Target, (R)-2-hydroxyglutarate dehydrogenase (hgdH) from Acidaminococcus fermentans: MKVLCYGVRDVELPIFEACNKEFGYDIKCVPDYLNTKETAEMAAGFDAVILRGNCFANKQNLDIYKKLGVKYILTRTAGTDHIDKEYAKELGFPMAFVPRYSPNAIAELAVTQAMMLLRHTAYTTSRTAKKNFKVDAFMFSKEVRNCTVGVVGLGRIGRVAAQIFHGMGATVIGEDVFEIKGIEDYCTQVSLDEVLEKSDIITIHAPYIKENGAVVTRDFLKKMKDGAILVNCARGQLVDTEAVIEAVESGKLGGYGCDVLDGEASVFGKDLEGQKLENPLFEKLVDLYPRVLITPHLGSYTDEAVKNMVEVSYQNLKDLAETGDCPNKIK

Starting binder, a 121-residue nanobody (VHH): QVQLQESGGGLVQPGSSLRLSCAASGFTFSSYAMAWVRQAPGKGPEWVSSISYSGSTTYYATSVKGRFSISRDNPSKTLYLQMNSLRPEDSAVYYCARTIWVDSGKTYDYRGQGTQVTVSS

Folding the sequences together gives this model.
């Protein structure tokens, strides 16, 4: 079976090859994304494709895939909005995704950003990079063991974040719409209002539900403790960006860390050094460094996350090809 | 007792310059990062600029970058804001603040009455 893998970076190639030893596919990895007719036509002679989130399986590209004889559409992502699922089903494409690949990778990045903000390491190291070793009051820090950490969303990722902060000695509280069992050793489940009122650090791990809109609103921020830290490594749409900028600027937030932005496709993955950003809110966020930390959607850019994405995608393809079904089928 | 006293505001035309001062007393001025924050009528506080304790590192809101310059003189315990190319949107009460630790993290400690800047044609 011939498999075309899009959006593969050089550092990921050994992982694609190593994972394939158990499956024996004829794989071709390309750095290109599925985003033009030309990149869709790369699938000529292939039985299956493995997409990423910046690949667009729209009607045009799906028509090309059907004409080329592509049979299976896999995506190594938890999100599937980049695929026109209705049209793909109409054309008869079986599809599968990777619902989870490393909760630890994303939780670790959130913890890292929180700790960098708490201990002022971006501020301090940016100064020492310029040979300034003076210590000032802006560097004075609260130890995490004296903090309450609030986790909004207690799914797989949120529970790992809670475990890590607990292991560091923090008091950990969390909120979820469901009662979460089995967390009592490392997290006290409370209401959202109690998270807002008590937390020195809040980390967001909730799903984005379009009907609910943003979770982090001006009202959410108003209820937070003065000088608290907020981190969002979940979905950009969970946060009202303008509200967060205002809160950082006023000092209501002591710091903001994120790995996602609403509208991030306009900047992430691009080298825009020396250029003014088109989105004025993103320009303001960048200007607030080091009180605002932005990583460009790196949450799953780890050895374990890539390994799991690739292994699950290869298994999904095997299951679809052998039985017509798989546990991770896009329905 | 910690005191911060702002001065140097006034009524000016668009394109004018003003220099704000903040006299500090009652604490070790050279140990604190300092900020300017402004508040227009009916709006919340807006951070304008920050400066490290030594004066070596400065930060600016996007709306003022390139027009405003923050500085400090540690011997005289004075914080400054040089405001050039003033616009009507800059009209506000300007507050001097020190960066302090509270239970939930860092925040701005406002102690003065502020100084009014009004930019009108």
């Amino acid at each position: 079976m011939k498999v075309l893998c899009y959006g593969v970076r050089d550092v990921e190639l050994p992982i694609f090859e190593a994972c394939n030893k158990e499956f024996g596919y004829d794989i071709k990895c390309v750095p290109d994304y599925l985003n033009t007719k030309e990149t869709a036509e790369m699938a000529a002679g292939f039985d299956a494709v493995i997409l990423r989130g910046n690949c667009f399986a729209n009607k045009q590209n799906l028509d090309i895939y059907k004409k080329l004889g592509v049979k299976y559409i896999l995506t190594r992502t938890a999100g599937t909005d980049h695929i026109d699922k209705e049209y793909a089903k109409e054309l008869g494409f079986p599809m599968a995704f990777v619902p989870r690949y490393s909760p630890n990778a994303i939780a670790e990045l959130a913890v890292t950003q929180a700790m960098m903000l708490l201990r002022h390491t971006a501020y301090t190291t940016s100064r020492t990079a310029k040979k300034n070793f003076k210590v000032d009051a802006f560097m004075f820090s609260k130890e995490v063991r004296n903090c309450t950490v609030g986790v909004v969303g207690l799914g797989r990722i949120g529970r790992v974040a809670a475990q890590i902060f607990h292991g560091m000695g923090a008091t950990v509280i969390g909120e979820d719409v469901f009662e979460i069992k089995g967390i009592e050793d490392y997290c006290t489940q409370v209401s959202l209002d109690e998270v807002l009122e008590k937390s020195d650090i809040i980390t967001i791990h909730a799903p984005y539900i379009k009907e609910n809109g943003a979770v982090v609103t001006r009202d959410f921020l108003k209820k937070m403790k003065d000088g608290a830290i907020l981190v969002n490594c979940a979905r950009g749409q969970l946060v009202d960006t303008e509200a967060v900028i205002e809160a950082v600027e006023s000092g209501k937030l002591g710091g903001y860390g994120c790995d996602v932005l609403d509208g991030e496709a306009s900047v992430f993955g691009k080298d825009l050094e020396g250029q003014k950003l088109e989105n004025p809110l993103f320009e303001k966020l960048v200007d607030l460094y080091p009180r605002v930390l932005i990583t460009p959607h790196l949450g799953s850019y780890t050895d374990e996350a890539v390994k799991n994405m690739v292994e699950v995608s290869y298994q999904n393809l095997k299951d679809l090809a052998e039985t017509g079904d798989c546990p991770n089928k896009i329905k | 007792q910690v005191q911060l006293q702002e001065s140097g505001g006034g009524l000016v035309q668009p394109g004018s310059s003003l220099r704000l001062s903040c006299a500090a007393s009652g604490f070790t001025f050279s140990s604190y990062a300092m900020a300017w924050v402004r508040q227009a009528p009916g709006k919340g506080p807006e951070w304008v600029s920050s400066i490290s304790y030594s004066g070596s590192t400065t930060y600016y809101a996007t709306s003022v970058k390139g027009r405003f310059s923050i500085s400090r003189d540690n011997p005289s315990k004075t914080l400054y804001l040089q405001m050039n190319s003033l616009r009507p949107e800059d009209s506000a009460v300007y507050y001097c603040a020190r960066t302090i630790w509270v239970d939930s993290g860092k925040t701005y400690d406002y102690r003065g009455q502020g100084t009014q800047v009004t930019v009108s044609s």

The target site consists mostly of loops. In one stretch, hydrophobic Val177 and Phe178 lie among acidic Glu175, Asp176 and Glu179. Pro207 and Ile209 offer further nonpolar surface, while Arg100, Arg156 and Arg235 supply positive charge. Numbering is sequential along each chain and follows no antibody scheme. All structures and binding outcomes here are computed, and none is measured in an assay.

## Variant 1: Y108E

Y108E replaces a CDR3 tyrosine with glutamate. The starting design, which is the current lead, has no reliable modelled pose, so its Tyr108 has no assignable contacts. The mutation is predicted to leave the binder equally poor at binding the target. The pose stays uncertain, and the mutation is dropped.

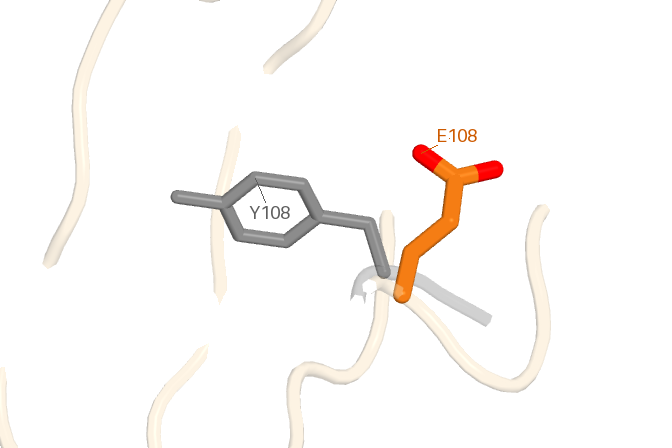
Y108E, with the old binder laid onto the new pose, the old side chain gray and the new one orange; target residues, blue in close-ups, are too distant to appear. Throughout, dashed lines are the polar contacts of just the one model drawn; the text follows the consensus of the predictions, so the two can differ.

## Variant 2: T28D, D103P, S104E

T28D adds an acid to CDR1, while D103P and S104E put a rigid proline in CDR3 and shift its negative charge by one position. None of the old residues has a defined partner. Predicted engagement with the target remains as poor as the current lead's. No dependable pose emerges to interpret, and the mutations are discarded.

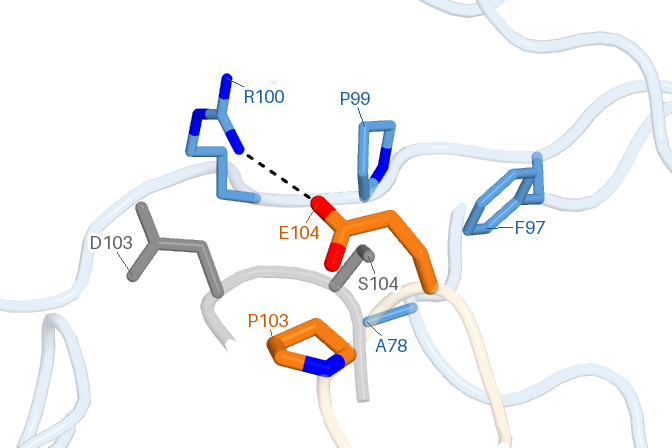
S104E and D103P with target Ala78, Phe97, Pro99 and Arg100, the old binder overlaid on the new pose.

## Variant 3: K106Y

K106Y exchanges a flexible CDR3 lysine, whose contacts are unknown, for an aromatic ring. Carrying K106Y, the modelled complex appears no more stable than the current lead. The binder still lacks a settled placement, and the lead is unchanged.

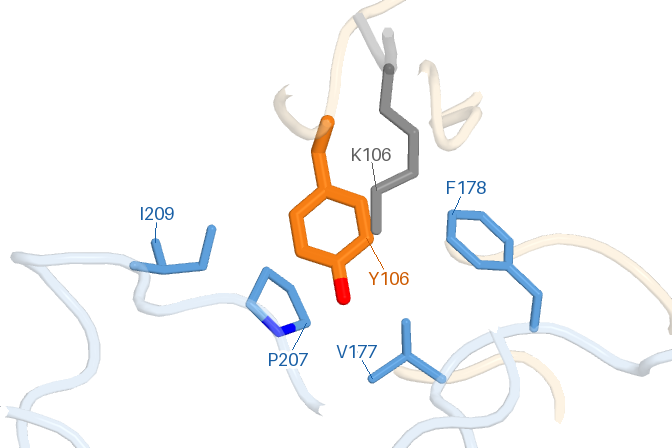
K106Y with target Val177, Phe178, Pro207 and Ile209, the old binder overlaid on the new pose.

## Variant 4: S56T, Y59W, K106Y

S56T and Y59W enlarge two CDR2 residues and accompany K106Y in CDR3, all at positions without established contacts. The three are predicted to leave binding as weak as in the current lead. The added bulk yields no trustworthy pose and is not retained.

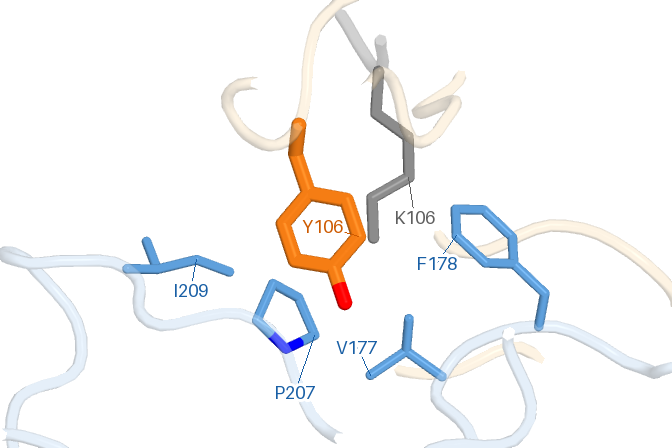
K106Y in the triple variant with target Val177, Phe178, Pro207 and Ile209, the old binder overlaid on the new pose.

## Variant 5: A35H, W101Y, K106L

A35H places histidine in CDR1, while in CDR3 W101Y shrinks an aromatic residue and K106L removes a charge. The old residues cannot be located on the target. The variant's computed engagement holds at the current lead's low level. Its contacts are equally unresolved, so the starting design stays.

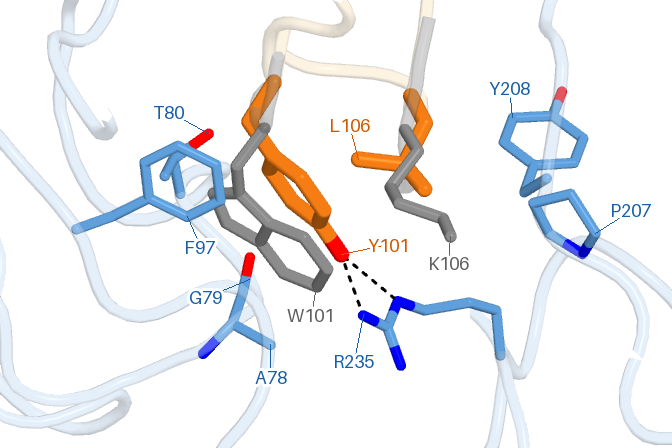
W101Y and K106L with target Ala78, Gly79, Thr80, Phe97, Pro207, Tyr208 and Arg235, the old binder overlaid on the new pose.

## Variant 6: T99M, W101R

T99M and W101R introduce a flexible nonpolar side chain and a positive charge into CDR3, replacing residues with no known partners. With both, the modelled complex appears far more stable than the current lead, and this variant takes its place.

The binder now adopts a defined pose. Its Met99 and Arg101 both rest against target Phe178, and Arg101 forms a salt bridge with target Asp176. A charge pair beside a hydrophobic contact plausibly fixes the loop's orientation, although neither mutation is tested alone.

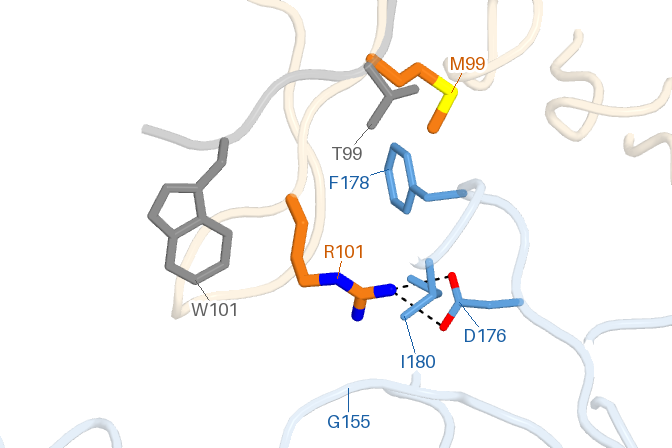
W101R and T99M with target Gly155, Asp176, Phe178 and Ile180, the old binder overlaid on the new pose.

## Variant 7: V48I

V48I enlarges a framework valine that makes no consistent contact with the target. The binder is expected to be about as potent as the current lead. Its Ile48 also has no lasting partner, which probably explains the neutral result, although binder Asp103 loses its contact with target Pro99. The mutation is dropped.

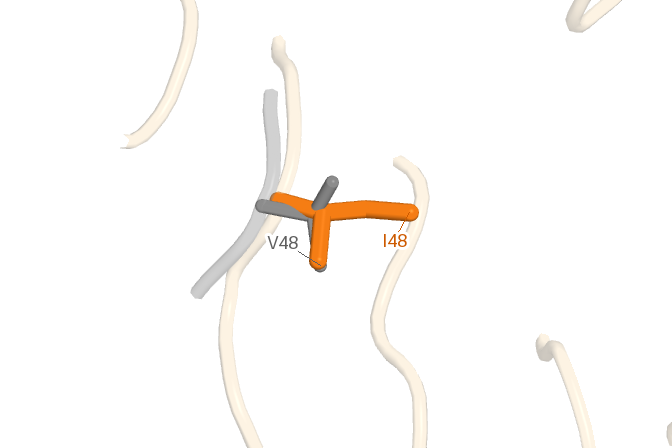
V48I, with no target residue near enough to be drawn.

## Variant 8: K106Y

K106Y is now made alongside the retained T99M and W101R, where binder Lys106 lies against target Ile209. Predicted engagement intensifies greatly, and the variant becomes the current lead.

Binder Tyr106 keeps the contact with target Ile209 and extends to Val177, Phe178 and Pro207, while binder Asp103 gains packing against target Arg100. The ring likely bridges the two nonpolar patches better than lysine can. Since the same mutation does not help in variants 3 and 4, its benefit seems to require an already anchored CDR3.

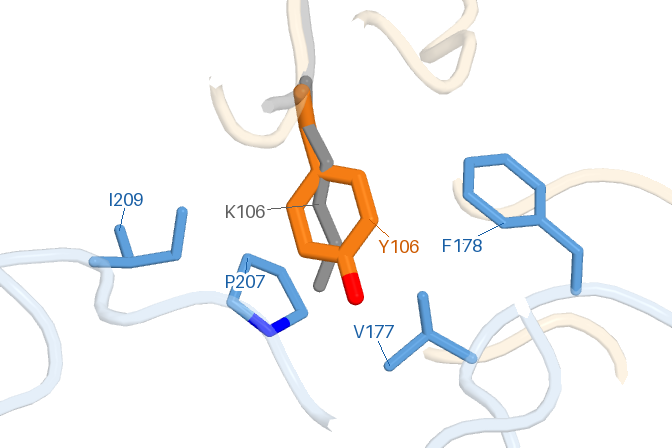
K106Y with target Val177, Phe178, Pro207 and Ile209.

## Variant 9: Y59W

Y59W enlarges a CDR2 aromatic residue that touches target Asn212. Carrying it, the modelled complex appears about as stable as the current lead. Binder Trp59 reaches target Val177 as well as Asn212, but binder Tyr53 loses contact with target Gln189. The gain and loss may cancel, and the lead stands.

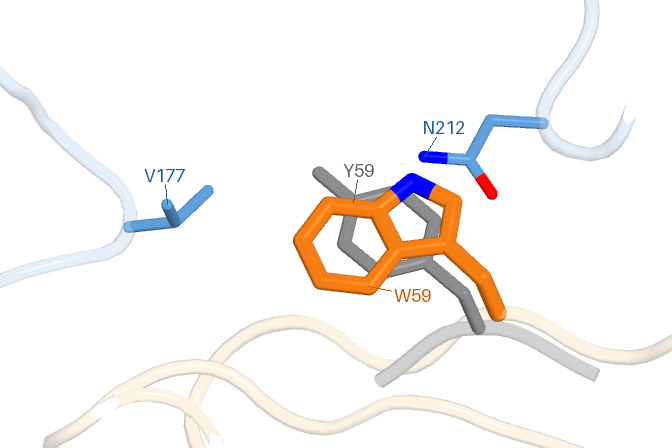
Y59W with target Val177 and Asn212.

## Variant 10: S31L

S31L replaces a CDR1 serine that hydrogen bonds to target Glu179, both backbone to backbone and through a further bond. The mutation is predicted to render the binder far less potent than the current lead, and it is rejected.

Binder Leu31 keeps the backbone bond but substitutes packing for the other one. A bulky nonpolar group probably suits this carboxylate much less than a small hydroxyl does. A new salt bridge between binder Asp103 and target Arg156 does not compensate.

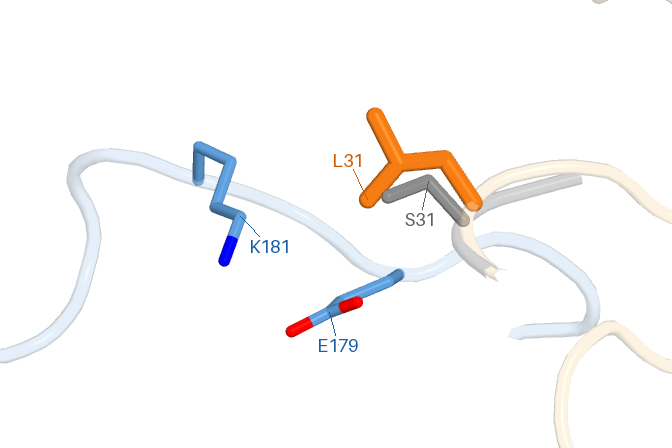
S31L with target Glu179 and Lys181.

## Variant 11: T28D, T57R

T28D alters a CDR1 threonine with no persistent contact, and T57R alters a CDR2 threonine that only grazes target Glu175. Predicted engagement remains roughly steady, so the current lead is kept.

Binder Arg57 forms a salt bridge with target Glu175 and lies against Leu192. Binder Asp28 pairs with target Lys181 but also approaches the like-charged Glu179, a repulsion that may offset the new attractions.

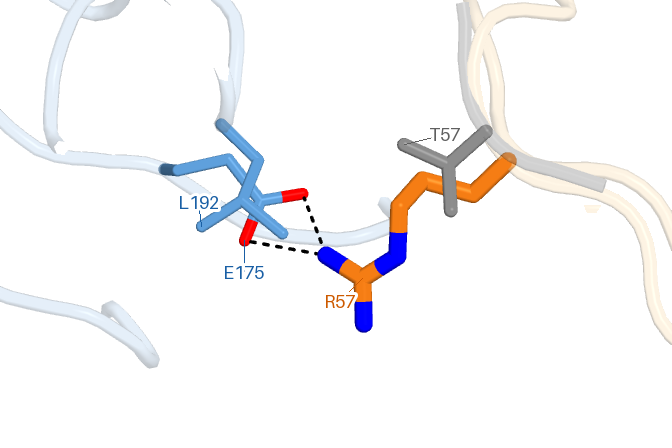
T57R with target Glu175 and Leu192.

## Variant 12: Y59W, S104E

Y59W is paired with S104E in CDR3. In the current lead, Tyr59 contacts target Asn212 and Ser104 just brushes target Pro207. The computed complex appears about as stable as that lead, and the pair is not adopted.

Binder Trp59 again adds target Val177, and binder Glu104 forms a salt bridge with target Arg235. Lost packing may balance these gains, as binder Tyr53 leaves target Val177 and binder Asp103 no longer rests against target Arg100.

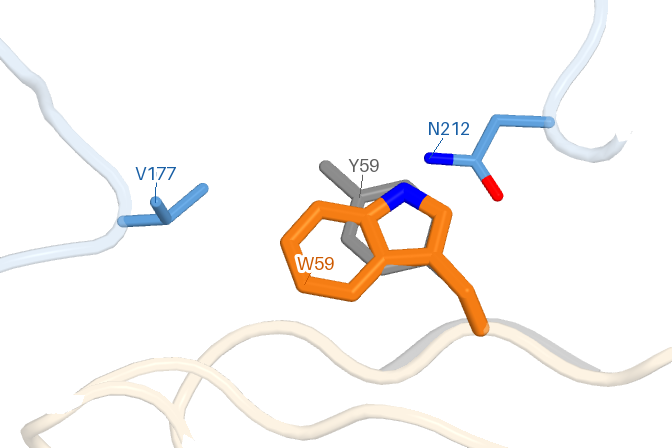
Y59W in the double variant, with target Val177 and Asn212.

## Variant 13: T57R, Y59W, S104E

T57R, Y59W and S104E together replace the binder residues that skim target Glu175, contact Asn212 and brush Pro207, respectively. The combination is predicted to make the binder slightly more potent, and it becomes the current lead.

Binder Arg57 pairs with target Glu175 and touches Leu192, binder Trp59 spans target Val177 and Asn212, and binder Glu104 pairs with target Arg235 and touches Ala78. No contacts are lost elsewhere. Only T57R distinguishes this design from variant 12, so the arginine seems to help in this setting, though it brings no net gain alongside T28D.

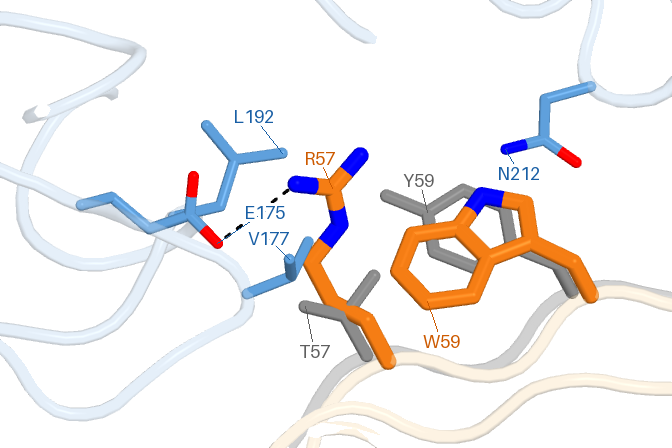
T57R and Y59W with target Glu175, Val177, Leu192 and Asn212.

## Variant 14: Y32S, S52W

Y32S removes a CDR1 ring that rests on target Phe178, and S52W enlarges a CDR2 serine that sits against target Val177. Predicted engagement fades relative to the current lead, and both mutations are rejected.

Binder Ser32 scarcely reaches target Phe178. Binder Trp52 covers target Glu175, Asp176 and Val177, but binder Tyr53 and Trp59 lose that valine, and Arg57 loses its salt bridge. New contacts from binder Ser31 to target Glu179 and from binder Glu104 to target Gly79 do not make up the difference. The missing ring, crowding in CDR2 or both may be responsible.

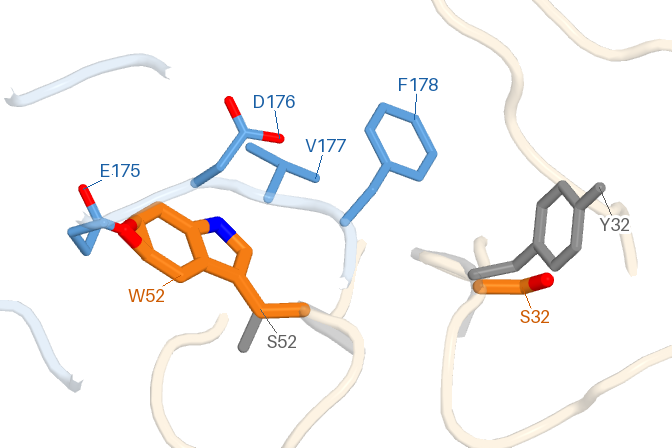
S52W and Y32S with target Glu175, Asp176, Val177 and Phe178.

## Final design and target preferences

The best design is variant 13, which carries T57R, Y59W, T99M, W101R, S104E and K106Y. It has a confidently modelled interface and is predicted to bind far better than the starting nanobody.

Final sequence: QVQLQESGGGLVQPGSSLRLSCAASGFTFSSYAMAWVRQAPGKGPEWVSSISYSGSRTWYATSVKGRFSISRDNPSKTLYLQMNSLRPEDSAVYYCARMIRVDEGYTYDYRGQGTQVTVSS

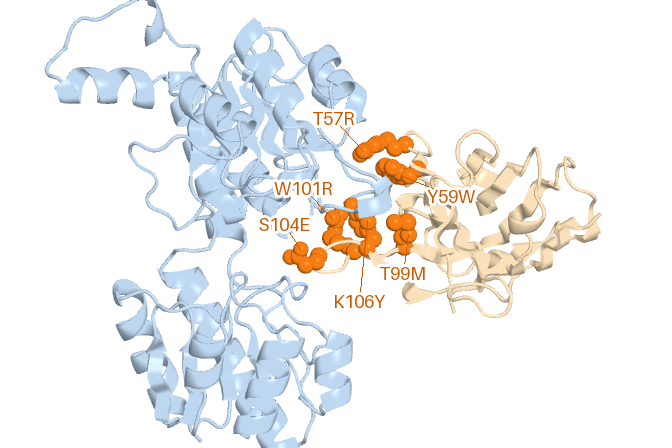
The final complex, with the target pale blue, the binder pale orange and the side chains that differ from the start as orange spheres.

The predictions favor a binder that surrounds target Val177 and Phe178 with nonpolar and aromatic groups. The large gains arise in CDR3, from methionine at 99 together with an arginine at 101 that pairs with target Asp176, and then from a tyrosine at 106 that also reaches target Pro207 and Ile209. Binder Tyr32, Ala33, Ser52, Tyr53 and an aromatic residue at 59 complete this core, with backbone hydrogen bonds from Ser31 and Tyr53 to the target loop.

Around the core, the models favor complementary charges: binder Arg57 with target Glu175, binder Asp103 with target Arg100 and Arg156, and binder Glu104 with target Arg235. The additions at 57 and 104 help only slightly, and only in combination. The predictions favor keeping a small hydrogen-bonding residue at binder position 31 and avoiding a bulky hydrophobic one there. They also disfavor removing the ring at 32 while enlarging 52, and offer little reward for new contacts that displace existing ones.